The target is a bacterial HAMP domain-containing protein.

Target sequence: GGQARVEGVAGTWKDLTDNVNSMASGLTAQVRDIAKVATAVANGDLGQKITVDVRGEILELKNTINKMVDNLNTFSGEVT

Starting minibinder sequence: EKRIRRLIQKIVKIVRKIERLLDELEAAPDDPRKQPPLLKLIPSAIRELIKVVKEFNAVIARARRRRRR

Co-folded model of the target and the binder:
Amino acid sequence: GGQARVEGVAGTWKDLTDNVNSMASGLTAQVRDIAKVATAVANGDLGQKITVDVRGEILELKNTINKMVDNLNTFSGEVT
Amino acid sequence: EKRIRRLIQKIVKIVRKIERLLDELEAAPDDPRKQPPLLKLIPSAIRELIKVVKEFNAVIARARRRRRR
Repeated sequence: GGQARVEGVAGTWKDLTDNVNSMASGLTAQVRDIAKVATAVANGDLGQKITVDVRGEILELKNTINKMVDNLNTFSGEVT
Repeated sequence: EKRIRRLIQKIVKIVRKIERLLDELEAAPDDPRKQPPLLKLIPSAIRELIKVVKEFNAVIARARRRRRR
């Protein structure tokens, strides 16, 4: 099922745990951008997409949220 | 419907949690007592968000199938 064994994901975050500077300089900004788009969607703003270049589990989050935006835009157009 | 609304509220809650954790990390970048717990909590919250957004997508996909008939 889900990420019961998160070896790949744990490895990515473990690398950043061992290198705090990378976490502070890059990953935080990526996650904030994704959170901003997710918040916009929750407030009904379907015009924003996540465009930042990301990898690993953050890429999965990006793709999942962008799919949510696409689904809602299509669904909203059908009921309007 | 109420299910979609509940999932959106849950997404907002998790996003706000992630933002708080990121704010704490940025506020104390040199604090070795706070960084290790935050580096565990942030990935856990991200995984939770992915799970909820995937559930949301499944609900929307089901609704779209019903409307395409």

Every structure and outcome here is a computational prediction, and nothing has been measured in an assay.

In trial 1, the binder takes L39M/R64I, both on helix 2, and scores above the starting design. M39 rests against the target's V20, where leucine met T17. I64 gives up arginine's hydrogen bond to the target's N71 but still lies against N71, T74 and F75. A compact hydrophobic side chain may suit that aromatic neighbourhood, though either substitution could be responsible. This becomes the running best.

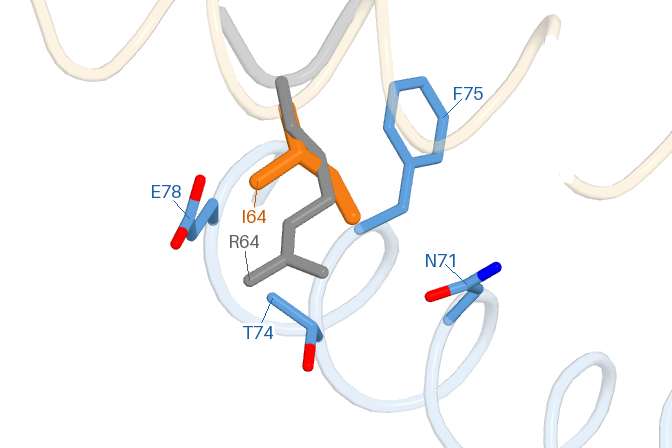
R64I beside the target's N71, T74, F75 and E78, with the old side chain gray, the new one orange and target residues blue. In every panel, a dashed line is a polar contact in that particular model; a bond that most other predictions lack is treated as absent in the text.

Trial 2 makes V53A on helix 2, and the score is essentially unchanged. Valine nestles against the target's T64, I65 and M68, which alanine hardly reaches. The binder's I11 picks up a contact with the target's M68, perhaps compensating. We keep valine.

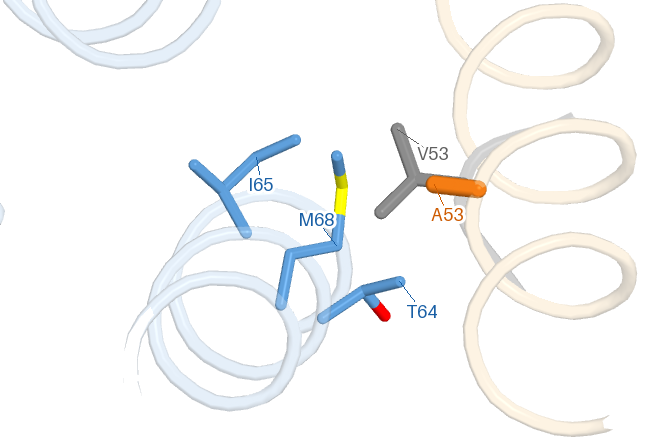
V53A with the target's T64, I65 and M68.

Trial 3, E26N/L49I, gives a predicted loss. On helix 1, E26 forms a salt bridge with the target's R32, and neutral asparagine trades it for a hydrogen bond to T28. The binder's L22 loses touch with R32 as well. On helix 2, either side chain at 49 meets the target's L61, so the missing charge pair seems the likelier cause. Neither substitution is kept.

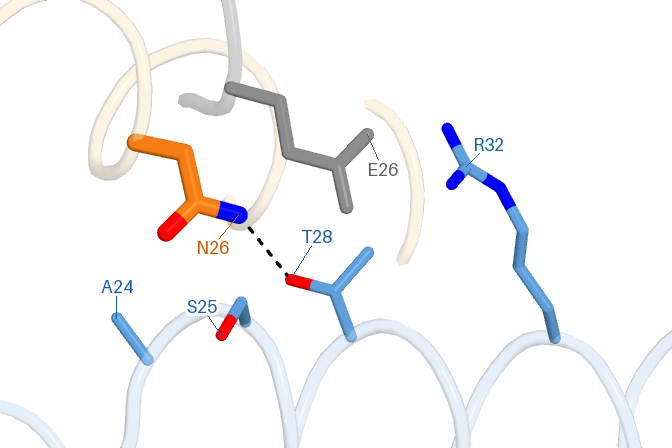
E26N with the target's A24, S25, T28 and R32.

With P43Y/R67Q, both on helix 2, trial 4 is expected to be a stronger binder. Proline touched the target's W13, while tyrosine reaches L27, E57 and I58. The binder's M39 and I42 also gather around L27, and its L25 meets the target's A24. Q67, like the arginine before it, leans on the target's F75. Plausibly the tyrosine ring completes a hydrophobic cluster, but we cannot separate the substitutions. Both go forward.

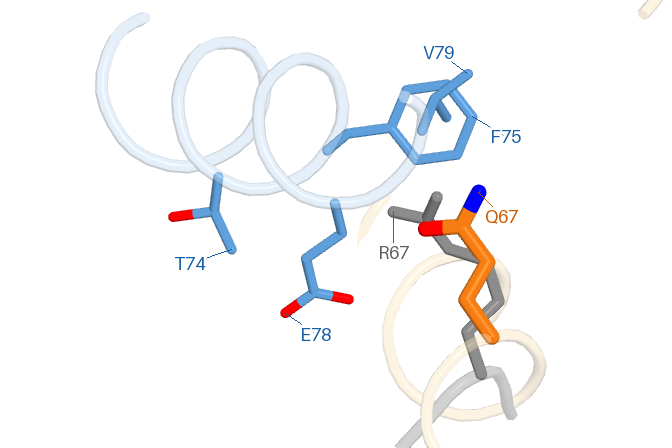
R67Q with the target's T74, F75, E78 and V79.

Trial 5 puts F56I on helix 2 and scores about level with the running best. Phenylalanine spans the target's M68 and L72, while isoleucine reaches only M68, and the binder's M39 and Y43 shed contacts too. The binder's N57 gains a hydrogen bond to the target's N71, which may offset this. F56 stays.

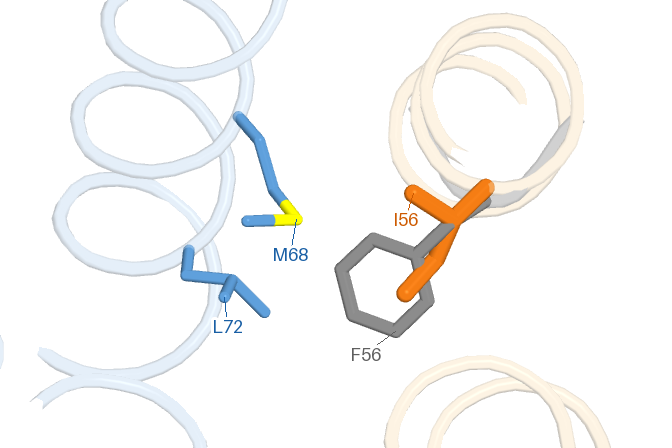
F56I with the target's M68 and L72.

Trial 6, I50T in the middle of helix 2, is superior by the score. Isoleucine touched the target's E60 and L61, and threonine keeps only E60. On helix 1, I11 gains the target's M68 while E19 leaves the target's A35. Those contacts offer no clear explanation, though a smaller, polar side chain may sit more comfortably beside a charged glutamate. Here the credit belongs to a single substitution, and T50 joins the running best.

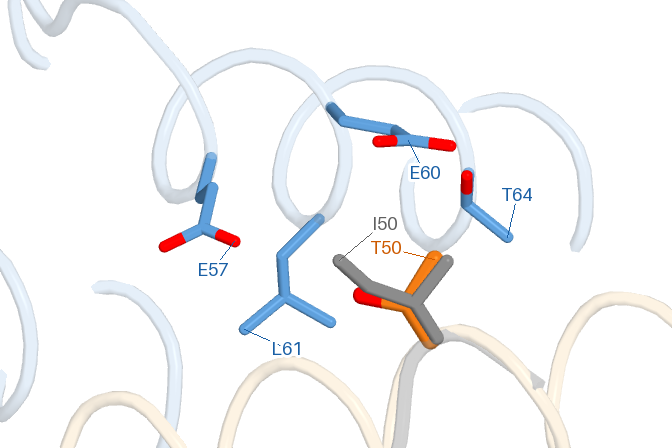
I50T with the target's E57, E60, L61 and T64.

For trial 7 we have D30Y/I60L, which scores below the running best. In the binder's loop, aspartate's hydrogen bond to the target's N21 gives way to simple contact from tyrosine. On helix 2, L60 keeps the target's N71 and L72 and adds F75. The cost could lie in the lost hydrogen bond or in leucine's different shape. We drop both.

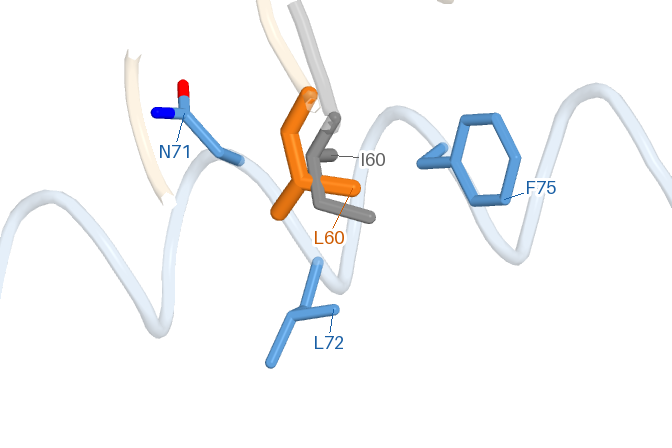
I60L with the target's N71, L72 and F75.

Trial 8 brings L49F/F56M to helix 2, with no appreciable predicted change. The larger F49 extends beyond the target's L61 to A38 and I65, while M56 holds the target's M68 but lets go of L72. The effects may cancel, or both sites may simply tolerate varied hydrophobic side chains. The running best stands.

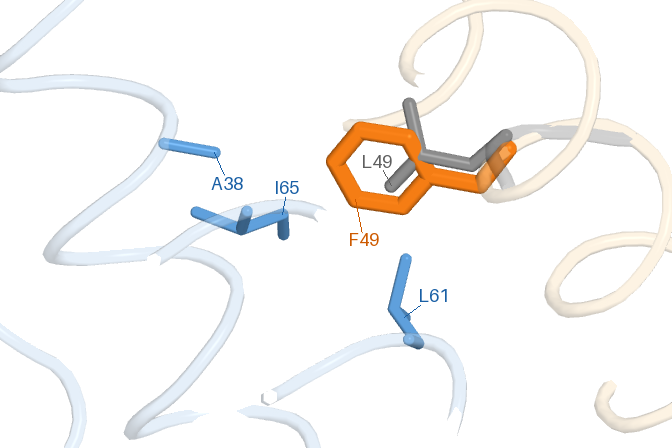
L49F with the target's A38, L61 and I65.

Trial 9, A61E on helix 2, leaves the score about where it was. Alanine had no lasting contact, whereas glutamate makes a salt bridge with the target's K67 and a hydrogen bond to its N71. Why no benefit? Possibly these bonds only repay the cost of taking polar groups away from water. Alanine remains.

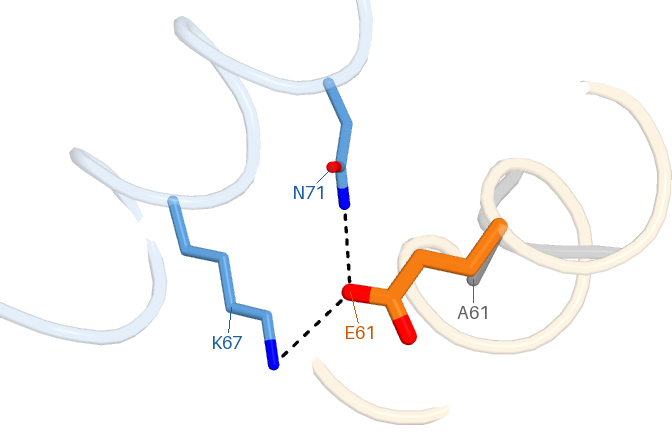
A61E with the target's K67 and N71.

In trial 10, I8A/Y43L produces a large predicted loss. On helix 1, alanine loses isoleucine's contact with the target's A42. On helix 2, leucine only grazes the target's E57, where tyrosine lay against L27 and I58. The binder's I11, L25 and I42 lose contacts as well. Shrinking side chains at both sites probably leaves hydrophobic surface uncovered, in shares we cannot assign. Neither goes forward.

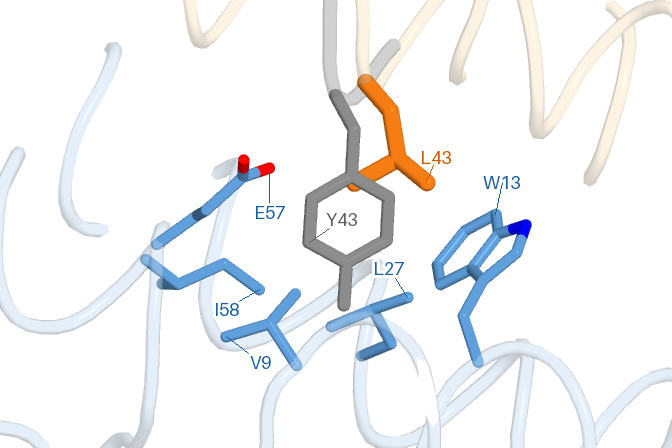
Y43L with the target's V9, W13, L27, E57 and I58.

Trial 11 makes I11V on helix 1 and roughly ties with the running best. The shorter valine gives up isoleucine's contact with the target's M68. That suggests the contact matters little, so we should be wary of using it to explain other trials. We retain I11.

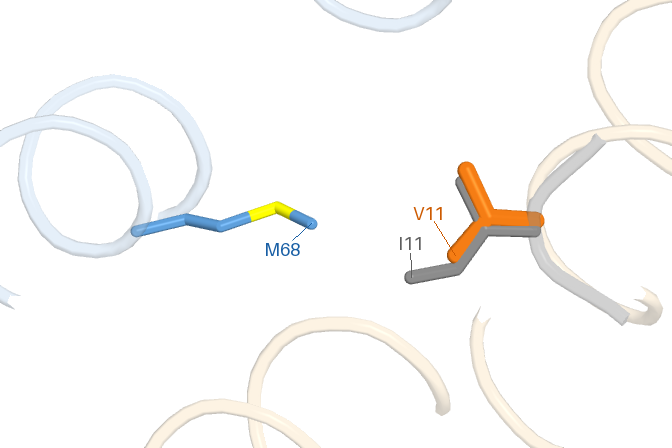
I11V with the target's M68.

Trial 12, D23K/Q35W, is expected to be a much weaker binder. On helix 1, D23 formed a salt bridge with the target's R32, and lysine replaces that pairing with a like charge that scarcely makes contact. Early in helix 2, tryptophan keeps the target's V20 and adds A24, but forfeits glutamine's hydrogen bond to N21. Either lost polar interaction could matter, and both substitutions are discarded.

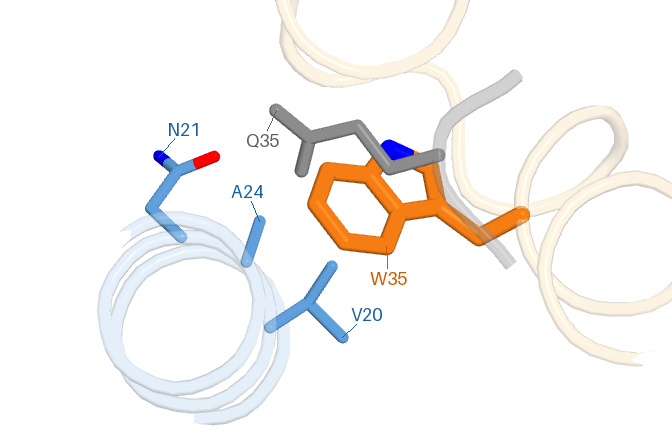
Q35W with the target's V20, N21 and A24.

With K54H/N57Y on helix 2, trial 13 is far inferior by the score. K54 had a salt bridge to the target's E60, and N57 hydrogen-bonded to the backbone of the target's T64 while touching K67 and M68. The variant cannot be placed reliably on the target, so we have no new contacts to read. Losing the charge or crowding in a bulky ring might disrupt the fit. K54 and N57 stay.

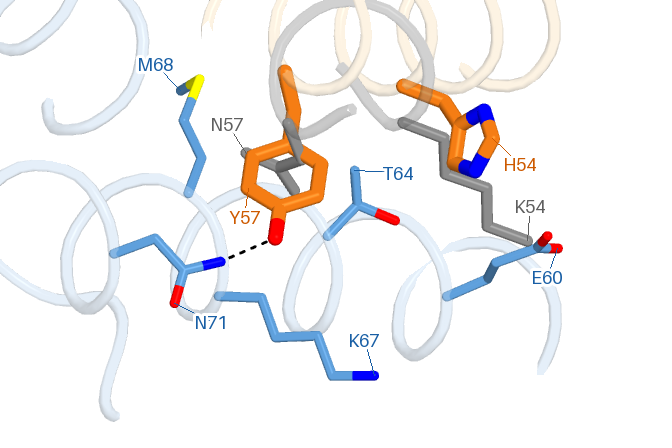
N57Y and K54H with the target's E60, T64, K67, M68 and N71.

Trial 14 places Y43R/I64L on helix 2 and scores far below the running best. Arginine forms a salt bridge with the target's E57 but abandons tyrosine's contacts with L27 and I58. L64 keeps the target's T74 and F75 and loses N71. Alongside trial 10, this suggests the ring at 43 is valuable, although each time another substitution comes with its removal. We keep neither.

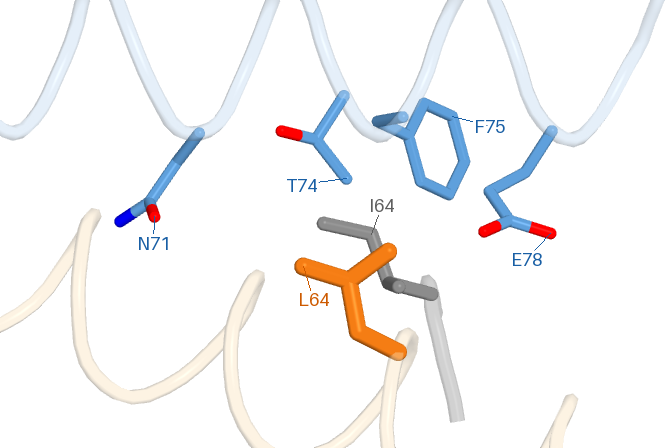
I64L with the target's N71, T74, F75 and E78.

From E26R/R68M in trial 15 comes a large predicted loss. Reversing the charge at 26 on helix 1 removes its salt bridge to the target's R32, and the binder's D23 loses its own bridge too. Near the end of helix 2, both arginine and methionine at 68 merely brush the target. Repulsion near R32 is therefore the more plausible cause. The running best is unchanged.

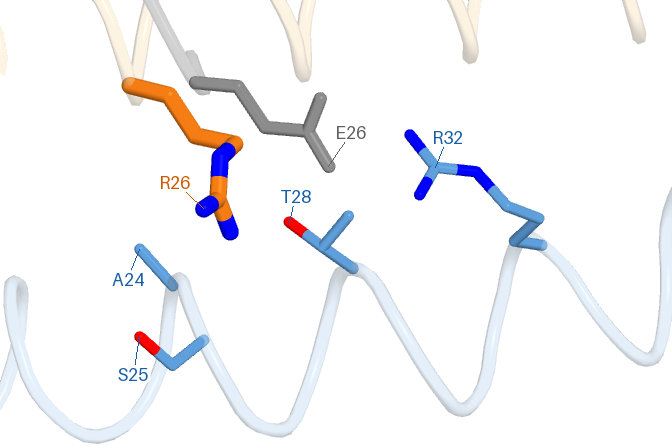
E26R with the target's A24, S25, T28 and R32.

Trial 16, I8M/P29E, yields a predicted gain. On helix 1, methionine sits against the target's A42 as isoleucine did, and in the loop, glutamate skims the target's N21 as proline did. The binder's E19 and P32 gain contacts with the target's A35 and T17, respectively, while its I11 and D30 lose interactions. These shifts do not clearly explain the result. Both substitutions are kept.

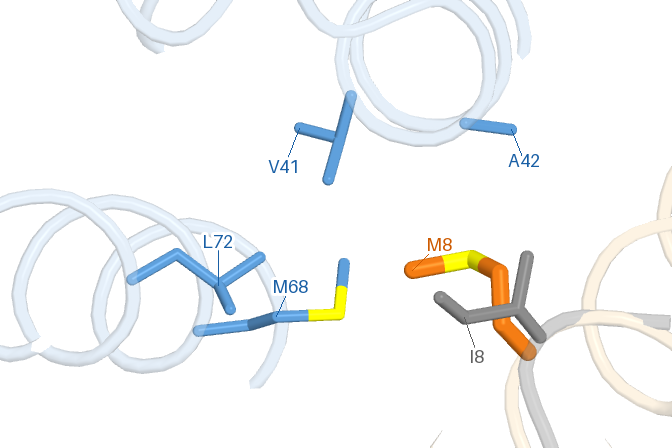
I8M with the target's V41, A42, M68 and L72.

The best design overall thus carries I8M/P29E/L39M/P43Y/I50T/R64I/R67Q. It scores far above the start, and its interface is predicted with confidence.

Final sequence: EKRIRRLMQKIVKIVRKIERLLDELEAAEDDPRKQPPLMKLIYSAIRELTKVVKEFNAVIARAIRRQRR

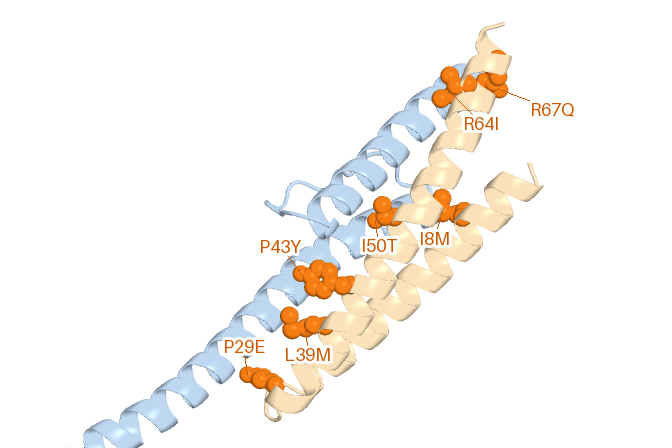
The whole final complex, with the target pale blue, the binder pale orange and side chains that differ from the start as orange spheres.

So what does this target want? Along helix 2, the predictions favor hydrophobic side chains: M39, I42 and aromatic Y43 around the target's L27; I46 and L49 at its L61; V53, F56 and I60 along its stretch from T64 to L72; and I64 at its F75. On helix 1, they favor a sizeable hydrophobic residue at 8, facing the target's A42. At binder position 50, beside the target's E60, they prefer threonine to isoleucine. That is the only gain traced to one substitution, so the other preferences are less certain.

The predictions also favor keeping polar partners matched: acidic residues at binder positions 23 and 26 for the target's R32, Q35 for its N21, K54 for its E60, and compact N57 for its T64 backbone. Binder positions 11, 53, 56 and 61 tolerate the substitutions tried, without predicted benefit. What the predictions suggest avoiding is positive charge facing the target's R32, loss of the ring at binder position 43, and bulky aromatics in place of the binder's hydrogen-bonding side chains.